Scientist: I'd like to start with the surface this binder covers. The target is an FlhC family transcriptional regulator from Chromatiaceae, and the stretch shown may be only one domain of it. The covered face is mostly helices, greasy in the middle, with a strand and some loops bringing charged and polar groups to one side. The binder is a 90-residue minibinder made of helices.

Target sequence: MSTLERHHRFALAIRLIGHHTKLSIVHAATAVRLETLRRLYREIHERPPRGGPLANSVGTVAKTRGQQAHASLFARLYLARQGPVLDQAIDYLALTDAYDLYLALLPGGSRPLLPINLAWAVASDLRSGQASFSRCPRCDVQYLLMHTGSLGLRCPICALYVRA

Starting binder sequence: MSERERRARFFRELAENATSDREREIARIGQLLLFLGELADNPEAQEKFRRAFRENPERPTARDILELLGVFAEGDEEEFLELLRRFRNR

Predicted structure:
Amino acid sequence: MSTLERHHRFALAIRLIGHHTKLSIVHAATAVRLETLRRLYREIHERPPRGGPLANSVGTVAKTRGQQAHASLFARLYLARQGPVLDQAIDYLALTDAYDLYLALLPGGSRPLLPINLAWAVASDLRSGQASFSRCPRCDVQYLLMHTGSLGLRCPICALYVRA
Amino acid sequence: MSERERRARFFRELAENATSDREREIARIGQLLLFLGELADNPEAQEKFRRAFRENPERPTARDILELLGVFAEGDEEEFLELLRRFRNR
């Protein structure tokens, strides 16, 4: 591994840790040792990293139409960055770039409803087929359909405005 | 009026009629998803978008992506650009 390649992996680790990414994901993305990642996490956030299991799918955690809309925006950006081939390993640079852009595109004053650990679950589900895009017949929005969740088949926009 | 323009107007009216900040946010995300869906359906635009990610030694900024989207949203460009300016200025 070249010195330049090692630098890029470390830079990616810093970006991911800045988003509070679970260190198991950071390790998978960068091959940086967990001891180093724990030290980096404490240097950046001045507290220990949060533990806990990874989500099995985005559908089991994303409970609201707002979360679905945010996941849809991220997912569209991620696919635009990575390209059309979804059966490959997760491109963690594409994921991180898409997540940064998702945050930048949120309307002013909006709170991000999709933490990066759920964005990782979106990328994982797109690869595995546990989530896919559907096109809304009413408004033509392409949205993320989560096959394992409790949300219905209606797009998050129409579900919000047709709920009554 | 094109089908694209009708759909953009639909989302703008949803945002204007929204009764909460959450509803207004969702309508505006709908507009973004509509434009990004058109990007995904246009091979030339998609390749330009992907090239900007690959060839920029610094990561593409929100400004770079919004400028690319503006080129391909010609029918609704003024409204799209106004939305994008709000994102750029926060």

What holds the two together at the outset?

Colleague: First, a caution: everything here is an in silico prediction, with structures computed and outcomes drawn from a model's own scoring of the interface, and nothing measured. In the starting model, helix 2 of the binder does most of the work. Its Leu32, Leu33 and Leu36 lie over the target's Leu73, Leu105, Ser72, Val141, Arg76 and Leu77. Helix 1 adds Arg7, which forms a salt bridge with the target's Asp140, and Leu14, which rests on the target's Tyr161. Helices 3 and 4 reach the target's Ala80, Arg81 and Leu101.

Scientist: Take that salt bridge. Does arginine 7 to alanine leave binding unchanged?

Colleague: No, predicted binding goes down. Arg7 of the binder pairs with the target's Asp140, while Ala7 only touches the neighboring Cys139. The likely reason is charge: alanine has none to offer an aspartate. The starting design stays the running best.

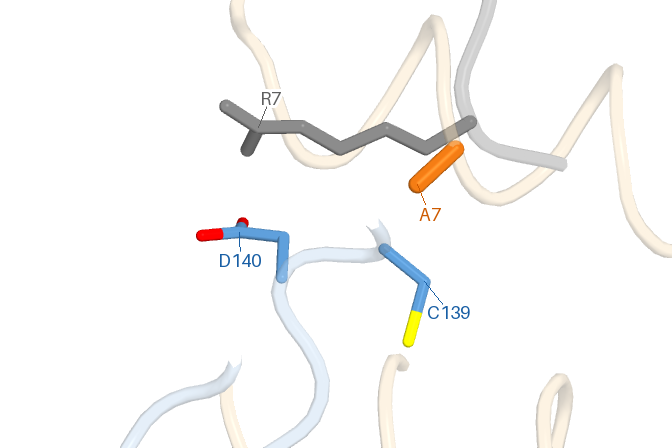
Arginine 7 to alanine, with the old side chain in gray, the new one in orange, and the target's Cys139 and Asp140 in blue. Each close-up shows one of several predicted models, with close polar atoms joined by dashes; the text counts only contacts that most of the models share.

Scientist: Is arginine 7 to methionine an upgrade over the running best for binding?

Colleague: No, it's a predicted downgrade. Met7 is long like arginine, but it too settles on the target's Cys139 and leaves Asp140 unpaired. Length without charge doesn't seem to be enough here. The running best is unchanged.

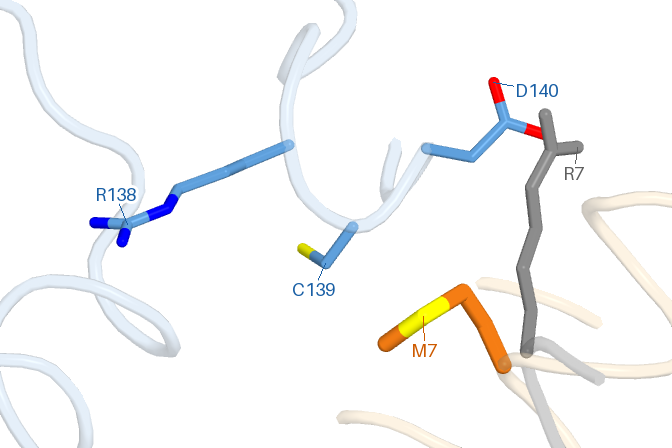
Arginine 7 to methionine, near the target's Arg138, Cys139 and Asp140.

Scientist: Now three mutations together: leucine 32 to serine and leucine 36 to arginine in helix 2, and isoleucine 65 to leucine in helix 4. I'm worried they might wreck binding. Should I be?

Colleague: Yes, binding is predicted to worsen by a wide margin. In the running best, Leu32 covers the target's Leu73 and Leu105, Leu36 covers Arg76 and Leu77, and Ile65 sits on Leu101. The model can't place the new side chains reliably, so there are no new contacts to compare. Putting polar groups in a greasy patch is a plausible cause, but the trial can't say which mutation matters most. The design is set aside.

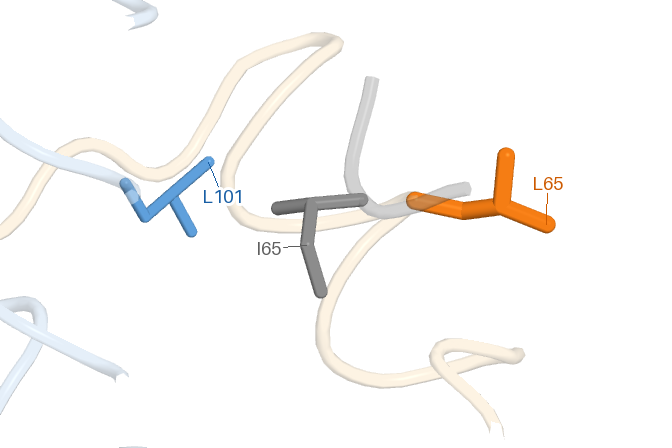
Isoleucine 65 to leucine, laid onto the earlier design's pose, beside the target's Leu101.

Scientist: Helix 2 again: isoleucine 26 to serine, leucine 34 to alanine and leucine 36 to isoleucine. Would that trio be a step backward for this binder?

Colleague: Yes, predicted binding worsens, and by a lot. Ile26 had been lying on the target's Ile157 and Leu160, and Ser26 makes only slight contact there. Ala34 loses Leu34's hold on Asp140, whereas Ile36 still covers Arg76 and Leu77. The binder also moves on the target. Lost greasy bulk probably contributes, though the three aren't separated. The running best stands.

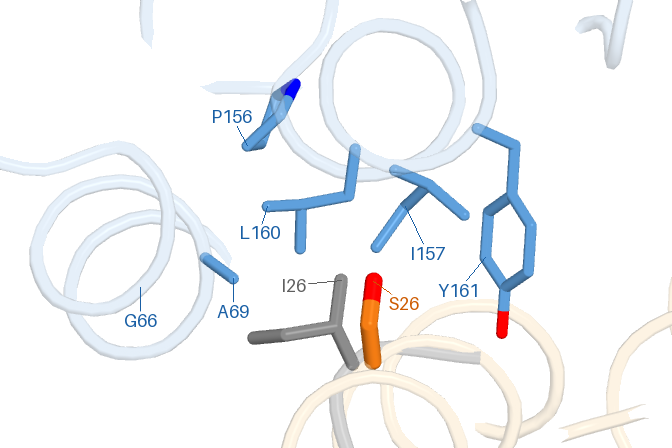
Isoleucine 26 to serine, among the target's Gly66, Ala69, Pro156, Ile157, Leu160 and Tyr161.

Scientist: Next, glutamate 23 to leucine in helix 2, with arginine 50 to lysine and phenylalanine 53 to methionine in helix 3. Do they leave binding unchanged?

Colleague: No, predicted binding goes down. Leu23 keeps its backbone hydrogen bond to the target's Tyr161 and adds contact with Leu160. But Lys50 no longer reaches Gly83, and Met53 gives up Phe53's contacts with Arg81 and Leu101. The binder settles differently too. The weaker grip of helix 3 may be the cost, but no single mutation can be blamed. Nothing is carried forward.

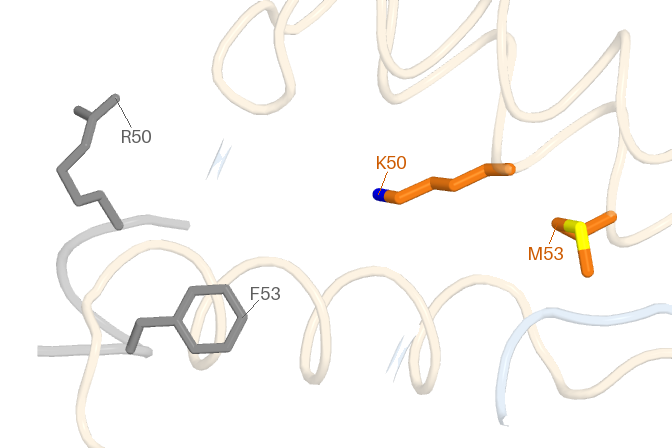
Arginine 50 to lysine and phenylalanine 53 to methionine, with the old binder laid onto the new pose and no target residue close enough to be drawn.

Scientist: Is this set an upgrade over the running best: glutamate 3 to arginine and leucine 14 to methionine in helix 1, plus arginine 50 to tryptophan in helix 3?

Colleague: Yes, it's a predicted upgrade. Glu3 had no lasting contact, while Arg3 forms a salt bridge with the target's Asp140. Met14 stays on Tyr161 and also touches Ile157. Trp50 trades Gly83 for Ala80. Positive charge beside Asp140 is a sensible contributor, but the gain belongs to the three together. All three are carried forward in the new running best.

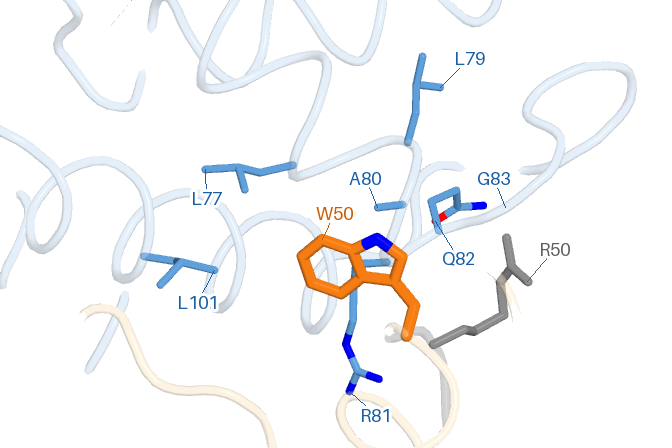
Arginine 50 to tryptophan, near the target's Leu77, Leu79, Ala80, Arg81, Gln82, Gly83 and Leu101.

Scientist: On that background, phenylalanine 53 to methionine comes back alone. I'm worried it might wreck binding. Should I be?

Colleague: No, it's predicted to enhance it. The contacts don't explain why. Phe53 no longer has a steady partner on the target in this running best, and Met53 finds none either. Some neighboring contacts even disappear, including Ile65 of the binder on the target's Leu101. Met53 is carried forward.

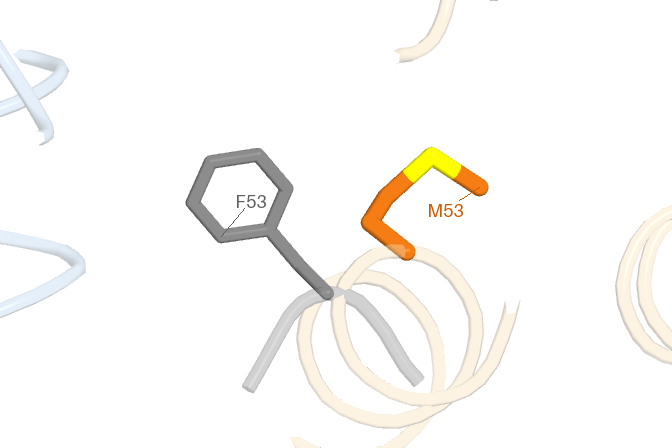
Phenylalanine 53 to methionine, with the old binder laid onto the new pose and no target residue close enough to be drawn.

Scientist: Asparagine 17, in helix 1, doesn't hold on to anything on the target. Would asparagine 17 to arginine be a step backward for this binder?

Colleague: Yes, predicted binding worsens, even though Arg17 gains contact with the target's Tyr161 and Ala164. One possible cost is elsewhere: the binder's Arg54 now comes near the target's Arg81, and two positive charges repel. That is a tentative reading. The running best keeps Asn17.

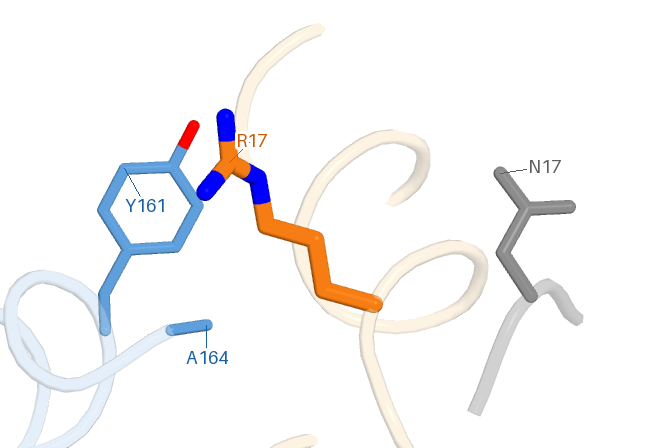
Asparagine 17 to arginine, with the old binder laid onto the new pose, near the target's Tyr161 and Ala164.

Scientist: Does arginine 7 to isoleucine leave binding unchanged, now that Arg3 is there as well?

Colleague: No, predicted binding goes down. Ile7 still touches the target's Cys139 and Asp140, but the salt bridge from position 7 is gone. As with alanine and methionine, the missing charge is the likely reason, and Arg3 doesn't appear to make up for it. Arg7 stays in the running best.

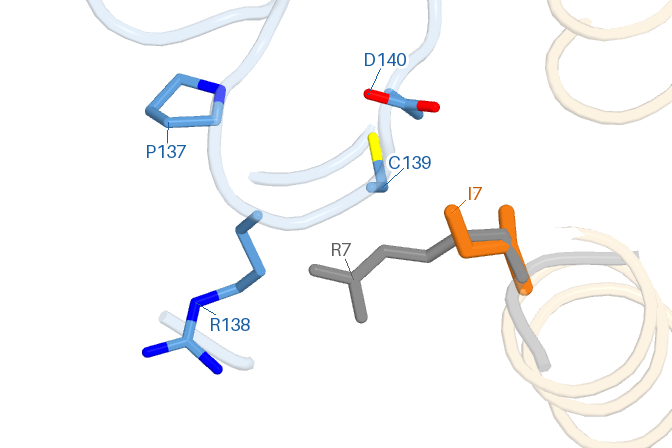
Arginine 7 to isoleucine, near the target's Pro137, Arg138, Cys139 and Asp140.

Scientist: Glutamate 25 is in helix 2, facing the target's His70 and Pro107. Is glutamate 25 to tyrosine an upgrade for binding?

Colleague: No, it's a large predicted downgrade. Glu25 hydrogen-bonds to His70 and rests on Pro107, while Tyr25 only grazes Pro107. The binder shifts, and its Arg28 loses a hydrogen bond to the backbone of Leu105. The bulkier ring probably doesn't fit where the small acid did. Glu25 remains.

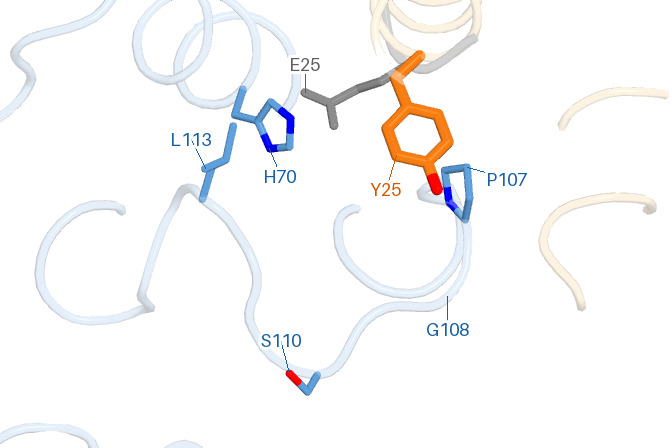
Glutamate 25 to tyrosine, near the target's His70, Pro107, Gly108, Ser110 and Leu113.

Scientist: Methionine 14 to leucine would undo one of the mutations carried forward earlier. I'm worried it might wreck binding. Should I be?

Colleague: Somewhat: binding is predicted to worsen. Both side chains rest on the target's Tyr161, but with Leu14 the binder's Phe10 loses its own contact with that tyrosine. Methionine's longer, more flexible chain may suit the spot better. This trial isolates position 14, so Met14 does seem to help in this background, and it stays.

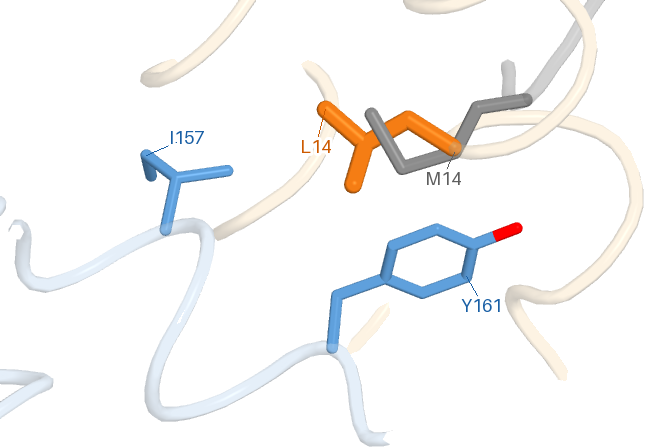
Methionine 14 to leucine, near the target's Ile157 and Tyr161.

Scientist: Three at once: arginine 7 to methionine, glycine 30 to tryptophan and leucine 33 to tyrosine. Would that be a step backward?

Colleague: Yes, predicted binding worsens greatly, and the model is unsure where the new side chains go. Before, Arg7 holds Asp140, Gly30 sits close to the target's Val141 and Ile157, and Leu33 covers Ser72, Leu73 and Val141. Tryptophan and tyrosine add a lot of bulk to a close-fitting helix, which may be the trouble, but the shares can't be divided. The running best is unchanged.

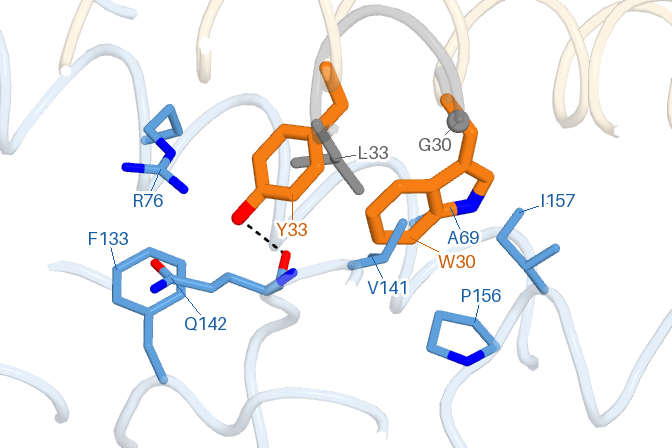
Leucine 33 to tyrosine and glycine 30 to tryptophan, near the target's Ala69, Arg76, Phe133, Val141, Gln142, Pro156 and Ile157.

Scientist: Leucine 33 to tyrosine again, this time with arginine 3 to lysine and arginine 59 to methionine, in the loop before helix 4. Does binding stay unchanged?

Colleague: No, predicted binding goes down sharply, again without a trustworthy placement. What was at stake is Arg3's salt bridge with Asp140, Leu33's greasy contacts and Arg59's contact with the target's Leu101. Tyr33 is common to both of these large losses, so its extra size is a suspect, not a proven cause. None of the three is kept.

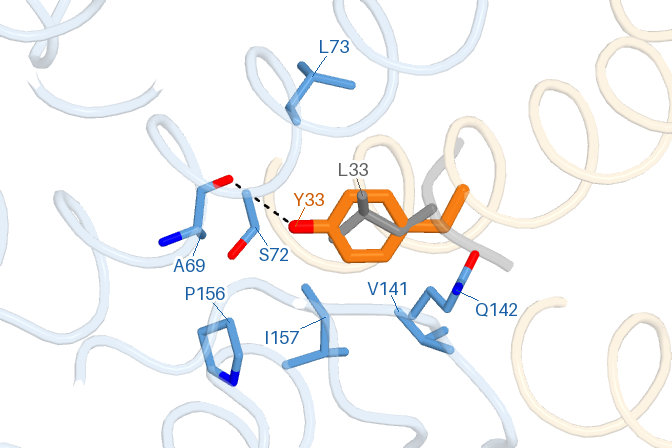
Leucine 33 to tyrosine, near the target's Ala69, Ser72, Leu73, Val141, Gln142, Pro156 and Ile157.

Scientist: Is arginine 28 to lysine, in helix 2, an upgrade? The charge is the same.

Colleague: No, it's a large predicted downgrade. Lys28 still rests on the target's Pro107, but the hydrogen bond from Arg28's side chain to the backbone of Leu105 is gone. Lysine has fewer hydrogen-bonding groups, so the matching charge may not be enough. Arg28 stays.

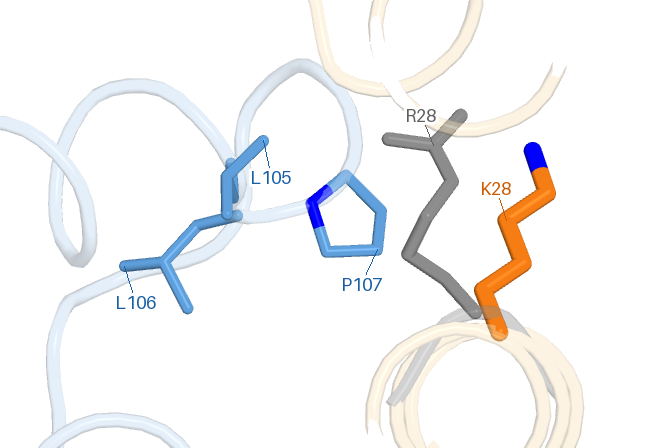
Arginine 28 to lysine, near the target's Leu105, Leu106 and Pro107.

Scientist: Leucine 34 lies against the target's Asp140. I'm worried that leucine 34 to tyrosine might wreck binding. Should I be?

Colleague: No, it's predicted to enhance it. Tyr34 keeps the contact with Asp140, and the binder's Glu38 gains a salt bridge with the target's Arg135. Tyrosine is larger than leucine and partly polar, which plausibly suits this charged edge better. Tyr34 joins the running best.

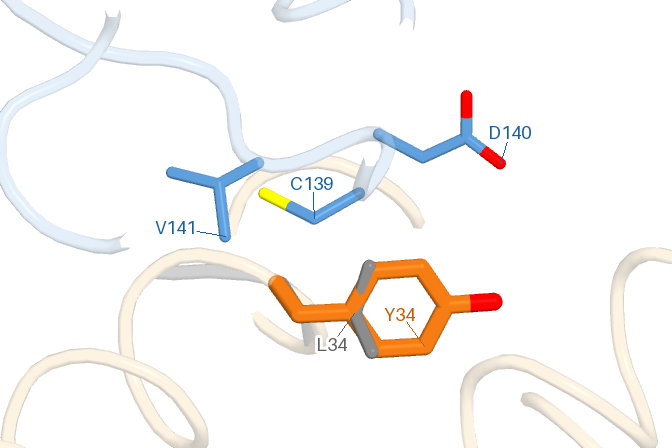
Leucine 34 to tyrosine, near the target's Cys139, Asp140 and Val141.

Scientist: With Tyr34 in place, would arginine 7 to isoleucine, glutamine 46 to leucine and arginine 59 to alanine be a step backward?

Colleague: Yes, predicted binding worsens. Arg7 now has both the salt bridge with Asp140 and a hydrogen bond to the backbone of Arg138, and Ile7 keeps neither. Ala59 loses Leu101, and position 46 has no steady contact either way. Losing Arg7's charge fits the earlier results, though Ala59 may share the blame. The running best holds.

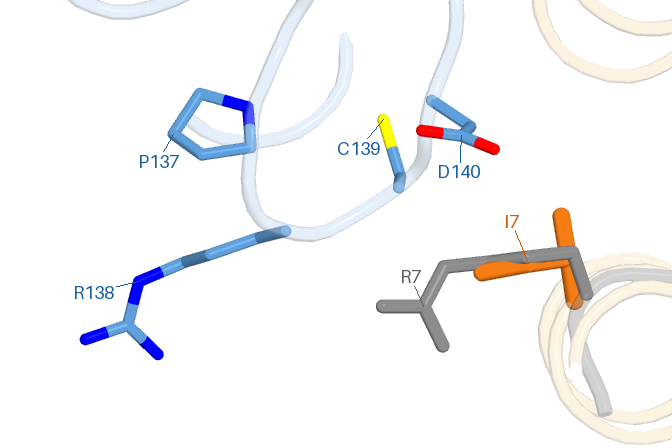
Arginine 7 to isoleucine, near the target's Pro137, Arg138, Cys139 and Asp140.

Scientist: Does this set leave binding unchanged: asparagine 17 to arginine, arginine 59 to alanine and leucine 83 to alanine, the last in helix 5?

Colleague: Yes, roughly unchanged, by prediction. Arg17 gains a hydrogen bond to the target's Tyr161, while Ala59 lets go of Leu101 and the binder's Phe10 leaves Tyr161. Position 83 has no steady contact before or after. Gains and losses may be cancelling, but the set can't show that by itself. With no improvement, the running best stays as it is.

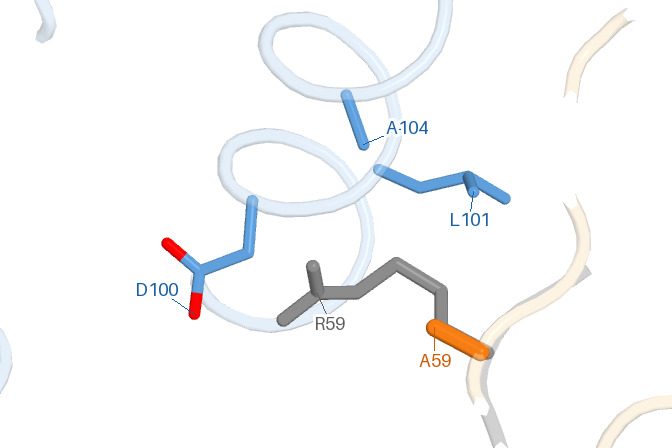
Arginine 59 to alanine, near the target's Asp100, Leu101 and Ala104.

Scientist: Then arginine 59 to alanine alone. Is it an upgrade over the running best?

Colleague: No, it's a predicted downgrade. Ala59 is probably too short to keep Arg59's contact with Leu101, and Phe10 again loses Tyr161. Set against the previous design, this suggests that Arg17, Ala83 or the pair had been offsetting the loss. Arg59 stays.

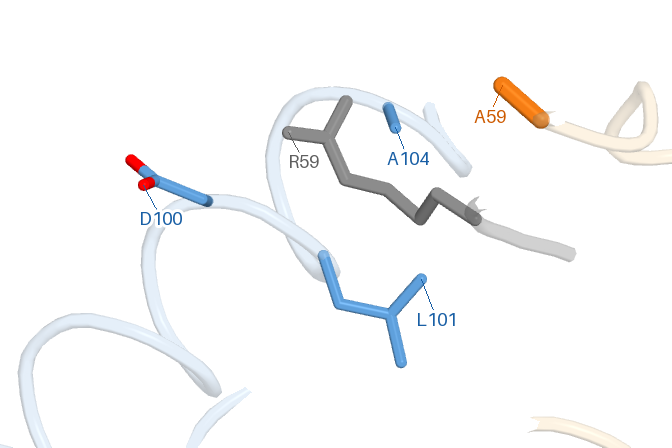
Arginine 59 to alanine on its own, near the target's Asp100, Leu101 and Ala104.

Scientist: So which design finishes as the best?

Colleague: The one with Arg3, Met14, Tyr34, Trp50 and Met53. It is predicted to bind far better than the start, and the model is confident of its interface.

Final binder sequence: MSRRERRARFFREMAENATSDREREIARIGQLLYFLGELADNPEAQEKFWRAMRENPERPTARDILELLGVFAEGDEEEFLELLRRFRNR

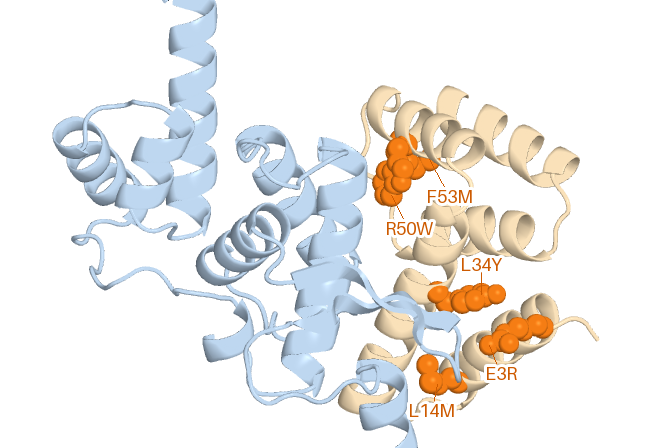
The whole final complex, with the target in pale blue, the binder in pale orange, and the side chains that differ from the start as orange spheres.

Scientist: What does this target want from a binder?

Colleague: The predictions favor positive charge facing the target's Asp140. Arginine at position 7 is the clearest case, since alanine, methionine and isoleucine each do worse alone. Arg3 adds a second salt bridge there, though it arrived in a group.

In helix 2, they favor Glu25 by His70 and Arg28 by the backbone of Leu105; tyrosine at 25 and lysine at 28 each cost a lot. Tyrosine at 34 suits the edge by Asp140. Greasy side chains at 26, 32, 33 and 36 cover the middle of the site. Avoid polar replacements at 26, 32 and 36, and extra bulk at 30 and 33, though those warnings come from combined mutations.

Around the rim, methionine at 14 beats leucine beside Tyr161, and arginine at 59 beats alanine beside Leu101. Trp50 covers Leu77, Ala80 and Leu101 in the final model, but its own share is untested. Met53 helps for reasons the contacts don't show. Arginine at 17 is a caution: it gained contacts and still did worse alone, so more contact is not always predicted to mean better binding.